# Substitutions in an Fv against a putative pterin-4-alpha-carbinolamine dehydratase

The starting design was an antibody Fv modelled across the strands, adjoining loops and a helix of a putative pterin-4-alpha-carbinolamine dehydratase from Bacillales. All structures and outcomes here were computed, and none came from an assay.

Target: MERLSDEQVQQELDKLPNWKLVDEKWIRRRYKFKDYLDGVEFVRKVAEYAESKNHHPNIAIDYKVVTLKISSWEMRGLTDLDFEMVHHFDELYEG

Starting design: VH: QITLKESGPTLVKPTQTLTLTCTVSGFSLTSDSVHWIRQPPGKALEWLGVIFGIGRTKYNAAFMSRLTITKDNSKNQVVLTMNNMDPVDTATYYCARLDDSIDAFDYWGQGTLVTVSS VL: DIQMTQSPSSLSASVGDRVTITCKASQDVGKYLAWYQQKPGKAPKLLIYDGSNRYTGVPDRFSGSGYGTDFTFTISSLQPEDIATYFCQQLYEVLYTFGQGTKLEIK

Structure prediction before any mutation:
């Protein structure tokens, strides 16, 4: 697994309009929910998926908004796994 | 100590291209985003666009056909280019840093008034 | 696009008064709302972020509250130096949008 170049990161983010590069080498998205407990259930699904990948996002719950932030810290940047996972997070939200 | 400063022409004729430079200090353009925001006299602030640390840009749809933001990381400069200027584009133009840890614009340049008239 | 609407558009108050300004978002923005002070001819200054957190160095007479679509900004005891225009801004998502501002004058 290799750290992506800045150009590769830009290309991947172009496919992910709701994800933002933050704090230099992290990507982040906010997810809104109608009910608080729907956000908690979303977090449960994200956590199960992250555990299956042995790669974990930072997860914050601010009432009806869940924030996911992910990076491959040991690689000091972003990898294909990060982008694979965030696409799946979006699928979990939509589905 | 973080600073941003806008520079460029203060008077532009209709149809001409405006070029403004934001010179930054105290933070890195390779990691932090710089935004352009304008304020027509007596009116609300309007967000124009952003350039991110990796060079990705996003623009307000109302301006994206004539707006370009570029940067030179080694010179600590962010450049706004706006084509086909019109008198309604008369405004004070600001560059500002978004602090992602607090989700707010914590540092602003002093602004530069650009007047568009014949 | 998320529209931000402030009330009132202007207001006049006396030194020592409690001043309240409201901001309504057209969509739920969570906590991601900031308040700024702008004096004539000056750049905006950040006062409040995340709906209720005072930025460093901001006097404690300035406060904010709210979540989602309805936000309130309060000056607990108005001071002469507080003459300015105040405006809110959502930072939930790009396109970042601003309220139209509230011009505060002191009697």
């Amino acid at each position: 697994m290799e750290r992506l170049s800045d150009e590769q990161v830009q290309q991947e983010l172009d496919k992910l309009p709701n994800w933002k590069l933050v704090d230099e080498k992290w990507i982040r998205r906010r997810y809104k929910f109608k009910d608080y407990l729907d956000g908690v259930e979303f977090v449960r699904k994200v956590a199960e998926y992250a555990e299956s990948k042995n790669h974990h996002p930072n997860i914050a719950i601010d009432y009806k908004v869940v924030t996911l932030k992910i990076s491959s810290w040991e690689m000091r940047g972003l990898t294909d796994l990060d982008f694979e996972m965030v696409h799946h997070f979006d699928e979990l939200y939509e589905g | 100590q973080i600073t941003l400063k806008e520079s460029g022409p203060t008077l532009v004729k209709p149809t001409q291209t405006l070029t403004l430079t934001c010179t930054v200090s105290g933070f890195s353009l390779t990691s932090d985003s710089v935004h352009w925001i304008r304020q027509p006299p007596g009116k609300a602030l309007e967000w124009l666009g952003v350039i991110f640390g990796i060079g990705r840009t996003k623009y307000n749809a109302a301006f994206m056909s004539r707006l370009t933001i570029t940067k030179d990381n080694s010179k600590n400069q962010v450049v706004l280019t706006m084509n086909n200027m019109d008198p309604v584009d008369t405004a004070t133009y600001y560059c500002a840093r978004l602090d992602d840890s607090i989700d707010a614009f914590d540092y602003w340049g002093q602004g530069t008034l650009v007047t568009v008239s014949s | 696009d998320i529209q931000m609407t402030q009330s009132p558009s202007s207001l006049s108050a006396s030194v020592g008064d409690r001043v309240t300004i409201t901001c309504k978002a057209s969509q739920d923005v969570g906590k991601y709302l900031a308040w700024y002070q702008q004096k004539p001819g000056k750049a905006p200054k950040l006062l409040i972020y995340d709906g209720s957190n005072r930025y460093t160095g901001v006097p404690d007479r300035f406060s904010g509250s709210g979540y989602g679509t309805d936000f309130t900004f309060t000056i607990s005891s108005l001071q002469p130096e507080d003459i300015a225009t105040y405006f809110c801004q959502q930072l939930y998502e790009v396109l970042y949008t601003f309220g139209q501002g509230t011009k505060l004058e002191i009697k």

HC and LC mark residues of the heavy and light chains, each numbered sequentially rather than by an antibody scheme.

In CDR-H2, HC I54 and HC R56 lay against the target helix around Q10, while HC F52 rested on target K20. In CDR-H3, HC D100 paired with target K20, and HC D103 with target R28 and R30. The light chain covered target R30, K32 and the region around D62. Each mutant was compared with its parent, the best design up to that point.

## HC R56E and LC Y32D

HC R56 contacted target Q10 and L13 and formed a salt bridge with D14, while LC Y32 in CDR-L1 lay against target R30. With both replaced by acids, predicted binding was greatly reduced. The model could not place the mutant reliably. Repulsion from target D14 or lost aromatic packing may have contributed, but the substitutions were not separated.

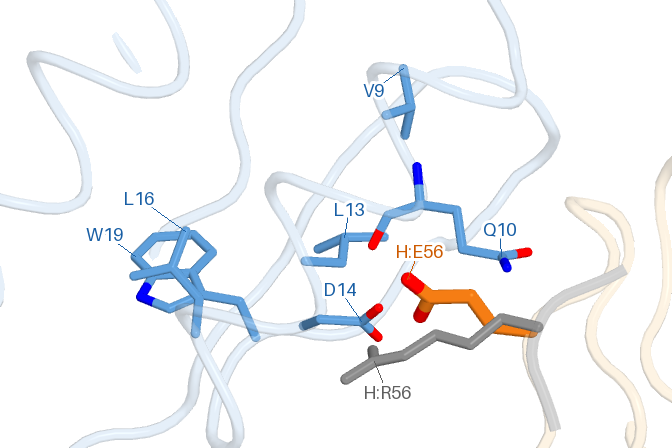
HC R56E laid onto the parent's pose near target Q10, L13 and D14, with the old side chain gray, the new one orange and target residues blue. Only one of the repeated predictions is pictured each time, with dashes for its possible hydrogen bonds; a bond that most other predictions lack is treated as absent in the text.

## HC S31I

HC S31 in CDR-H1 sat against the target loop residue E24. The isoleucine mutant was far less likely to bind, by the model, and had no dependable pose. A branched, nonpolar side chain may have been a poor neighbour for the carboxylate.

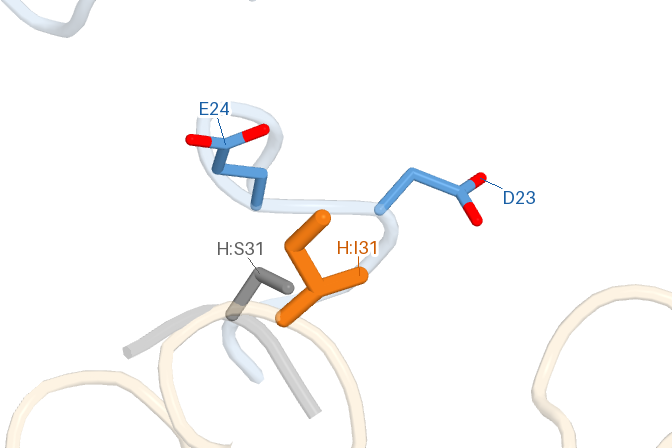
HC S31I laid onto the parent's pose beside target D23 and E24.

## HC K58L

HC K58 in CDR-H2 only grazed target P17. Leucine lowered the predicted affinity and left the placement uncertain. So marginal a contact did not explain the loss, although the position may have needed a polar tip.

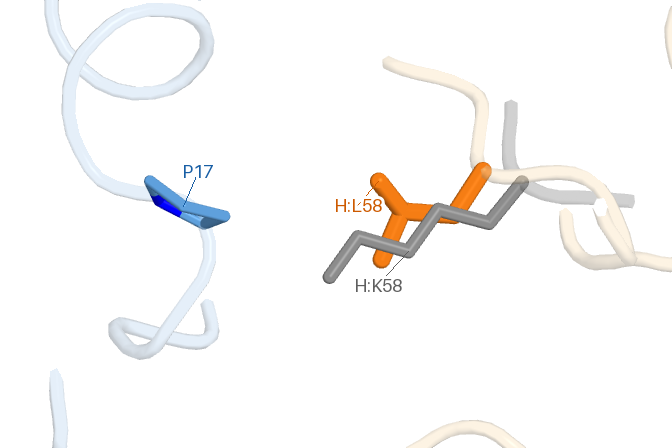
HC K58L beside target P17.

## HC K58R

The same lysine, at the edge of target P17, was changed to arginine. This mutant was inferior by the score, and its binding geometry was unresolved. Keeping the positive charge was apparently not enough, perhaps because the larger guanidinium group fitted poorly.

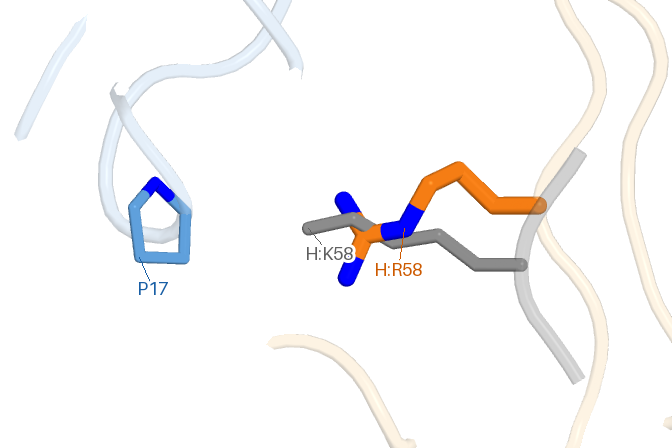
HC K58R with target P17.

## LC D28Q

LC D28 in CDR-L1 lay against target K32 and hydrogen-bonded to it through its own backbone. With glutamine, the modelled interface deteriorated sharply, and no trustworthy pose emerged. A backbone bond needs no particular side chain, so losing the negative charge beside the lysine was a plausible cause.

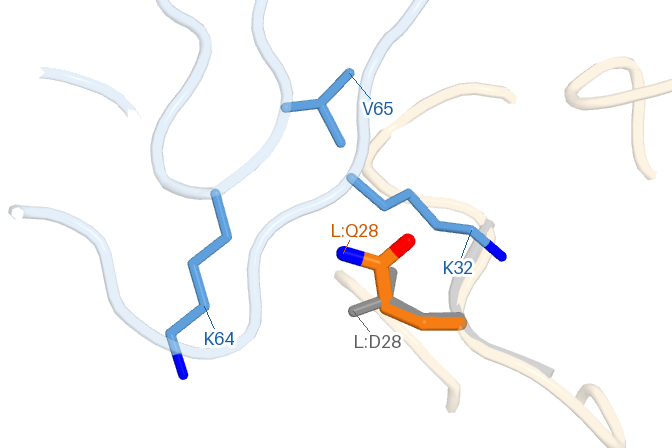
LC D28Q laid onto the parent's pose near target K32, K64 and V65.

## HC F52Y

HC F52 rested on K20 in a target strand. Tyrosine greatly improved predicted binding, and this mutant replaced the starting design as the parent. The ring still lay on target K20, with no new hydrogen bond evident. The hydroxyl may have suited the polar surroundings, but the contacts did not account for so large a gain.

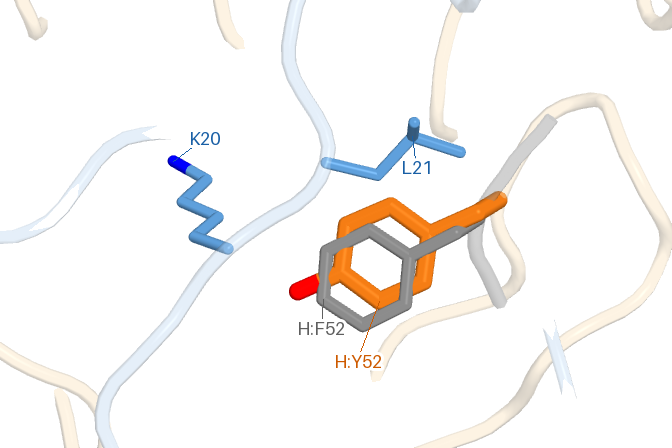
HC F52Y with target K20 and L21.

## HC R56A

In this parent, HC R56 lay against target Q10 and L13, hydrogen-bonded to their backbones and paired with D14. Predicted affinity was higher with alanine, which was carried forward.

HC A56 only brushed target Q10, L13 and L21. Around it, the HC T57 backbone bonded to target Q10, HC Y52 reached target L21, and HC S31 regained contact with target E24. HC I54 lost its packing against target D6, as did LC D28 against target K32, and the LC Y92 backbone lost its bond to target R30. Removing the long side chain may have let CDR-H2 settle more favorably, outweighing the salt bridge.

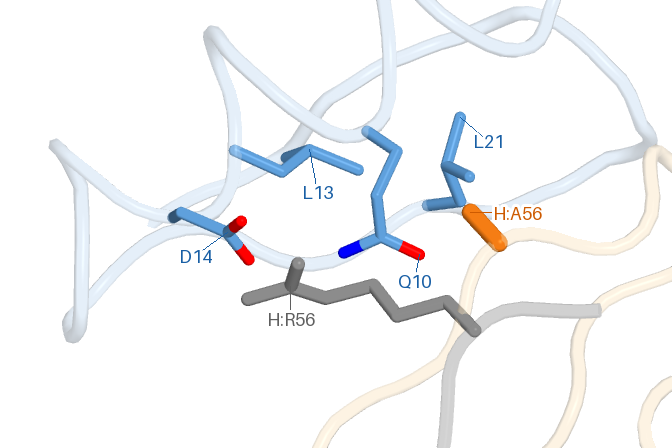
HC R56A near target Q10, L13, D14 and L21.

## HC D103W

HC D103 formed salt bridges with the target strand residues R28 and R30. Tryptophan made the mutant far inferior by the score, with no reliable docking arrangement. It probably deprived the arginines of their counter-charge while crowding them with a bulky ring.

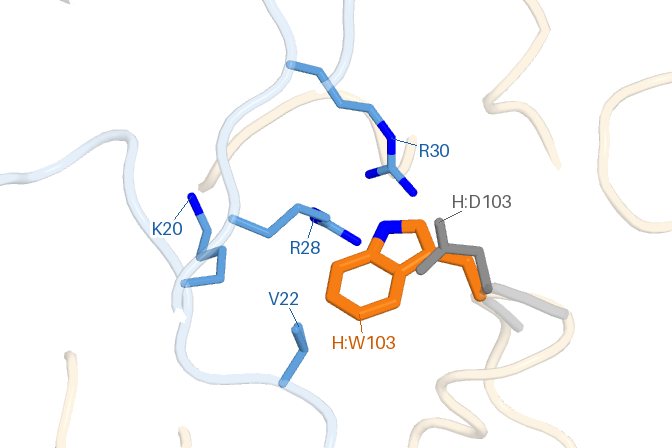
HC D103W among target K20, V22, R28 and R30.

## HC S31H

HC S31, in contact with target E24, was replaced by histidine. Predicted binding was essentially unchanged, and the parent was kept. Histidine preserved the contact and added a hydrogen bond to target E24. Its tolerance suggested that isoleucine's difficulty lay in shape or polarity rather than size alone, although their parents differed.

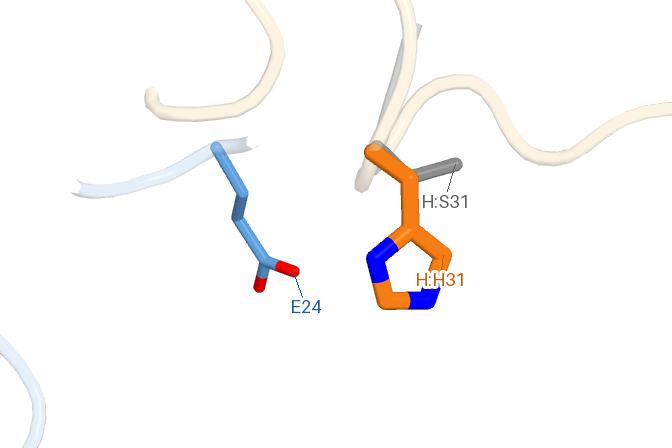
HC S31H beside target E24.

## LC Q27D

LC Q27 in CDR-L1 hydrogen-bonded to target K32. By the model, the aspartate mutant was about as likely to bind as the parent, and it was not retained. A salt bridge replaced the hydrogen bond, possibly gaining no more than it cost to strip water from the charges.

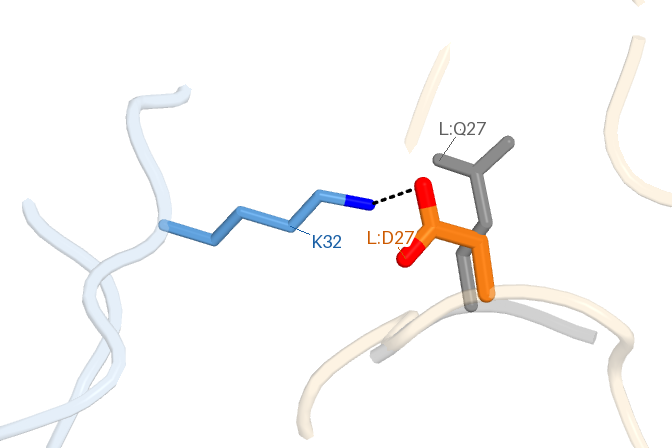
LC Q27D beside target K32.

## HC K58Q

By this stage, HC K58 hydrogen-bonded to the target loop backbone at L16, P17 and W19. The modelled interface improved with glutamine, and the mutant became the parent. HC Q58 kept a bond to the target W19 backbone and packed against L13. A neutral amide may have served this partly nonpolar site better than a charged group, while supplying a bond that leucine could not.

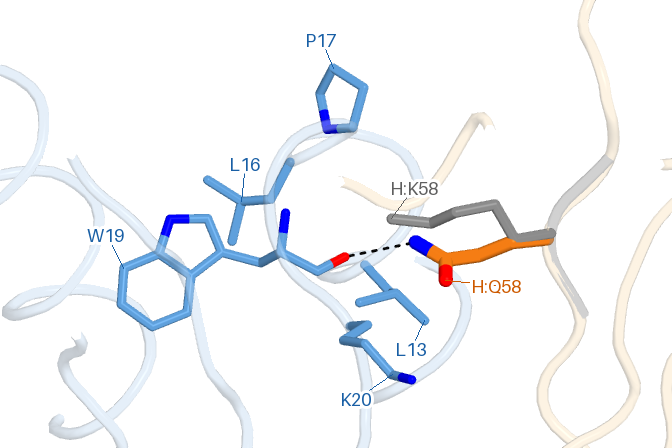
HC K58Q near target L13, L16, P17 and W19.

## LC Y92L

LC Y92 in CDR-L3 lay across target R30, K32 and V65 and bonded to the backbone of R30 and K32. Leucine left predicted affinity about level, so tyrosine stayed.

Leucine covered the same residues without those bonds. Hydrogen bonds also disappeared between HC D100 and target D23, LC D28 and target K32, and LC L91 and target R30. The preserved packing and a new salt bridge from LC E93 to target K32 may have compensated.

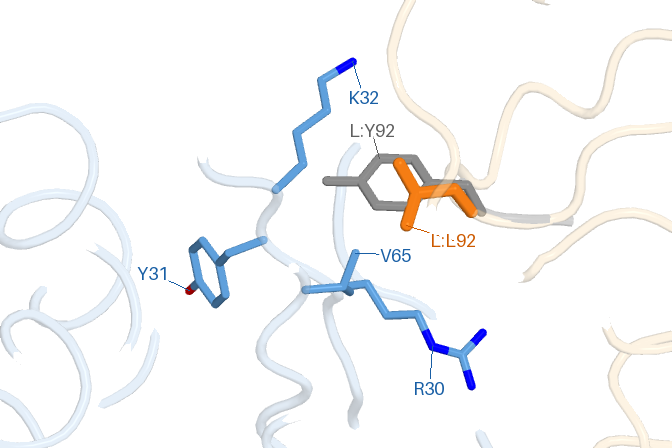
LC Y92L with target R30, Y31, K32 and V65.

## HC Y52M and LC Y32N

HC Y52 contacted target L13, K20 and L21, and LC Y32 contacted target R30 and V65. Changing them to methionine and asparagine gave a much lower predicted affinity. The model settled on no convincing pose. Flat rings pack well along lysine and arginine side chains, so losing either could have mattered, but their shares were unknown.

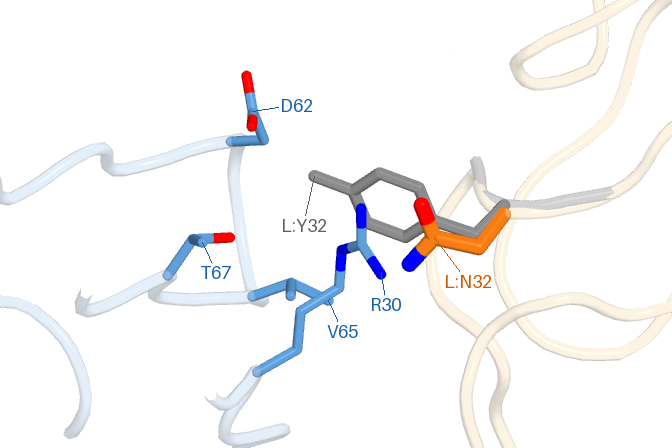
LC Y32N near target R30, D62, V65 and T67.

## HC Q58M

HC Q58 touched target L13 and bonded to the W19 backbone. Predicted binding was reduced with methionine, which only skimmed target P17 and W19. Since the side chains are similar in length, the loss pointed to the amide as the useful feature.

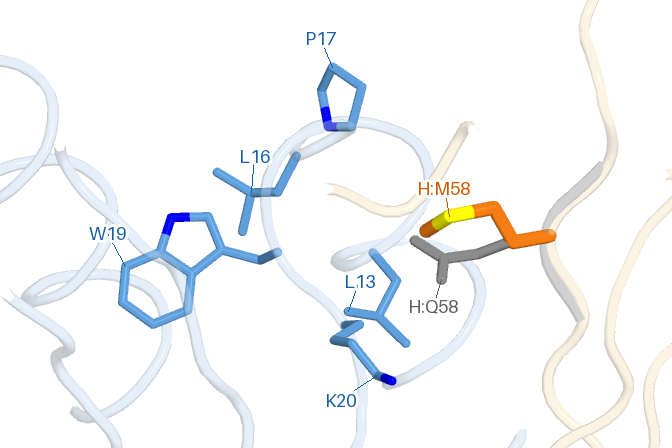
HC Q58M near target L13, P17 and W19.

## HC D32Y and LC L91Y

HC D32 in CDR-H1 had no consistent target contact, and LC L91 in CDR-L3 bonded through its backbone to target R30. The double tyrosine mutant was superior by the score, and both substitutions were kept.

HC Y32 just reached target E24, and LC Y91 retained the backbone bond. HC D103 took over the salt bridge to target K20 from HC D100. LC Y92 gained contact with target Y31 and LC V94 with target N18, while HC S31 left target E24. The benefit may have come from this rearrangement or from removing an acid near an acidic loop, but neither substitution could be credited alone.

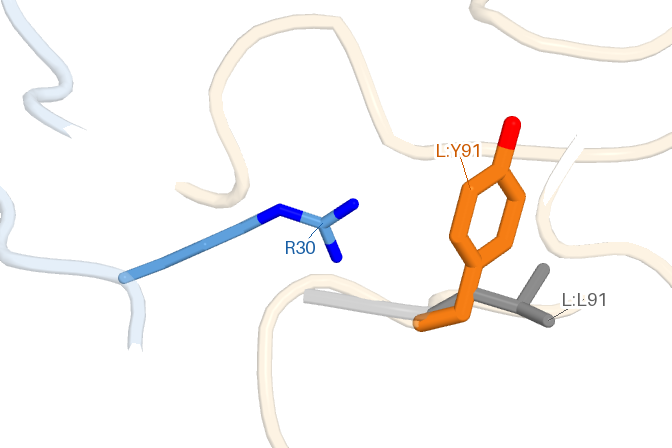
LC L91Y beside target R30.

## HC D32Y, F52Y, R56A and K58Q with LC L91Y

This combination was the best overall. Its interface was confidently modelled, and its predicted binding was greatly improved over the start.

Final design: VH: QITLKESGPTLVKPTQTLTLTCTVSGFSLTSYSVHWIRQPPGKALEWLGVIYGIGATQYNAAFMSRLTITKDNSKNQVVLTMNNMDPVDTATYYCARLDDSIDAFDYWGQGTLVTVSS VL: DIQMTQSPSSLSASVGDRVTITCKASQDVGKYLAWYQQKPGKAPKLLIYDGSNRYTGVPDRFSGSGYGTDFTFTISSLQPEDIATYFCQQYYEVLYTFGQGTKLEIK

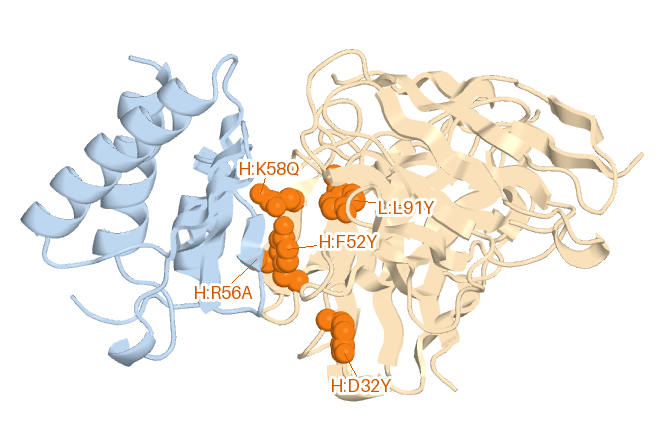
The whole final complex, with the target pale blue, the binder pale orange and side chains that differ from the start as orange spheres.

## What the predictions favored

The target's basic strand residues K20, R28, R30 and K32 were best met by acids and aromatic rings. The predictions favored aspartate at HC 103 and LC 28, and tyrosine over phenylalanine at HC 52. Tyrosines at LC 32, HC 32 and LC 91 were supported only by paired substitutions, while LC 92 accepted either tyrosine or leucine.

Beside the target helix and the following loop, the model preferred a small side chain at HC 56 and a neutral amide at HC 58. HC 31, facing target E24, accepted polar serine or histidine. A new hydrogen bond there, or a salt bridge at LC 27, brought no clear predicted benefit.

The predictions argued against isoleucine at HC 31, against leucine, methionine or arginine at HC 58, against removing the HC 52 and LC 32 rings together, and against trading the acids at HC 103 and LC 28 for larger neutral side chains.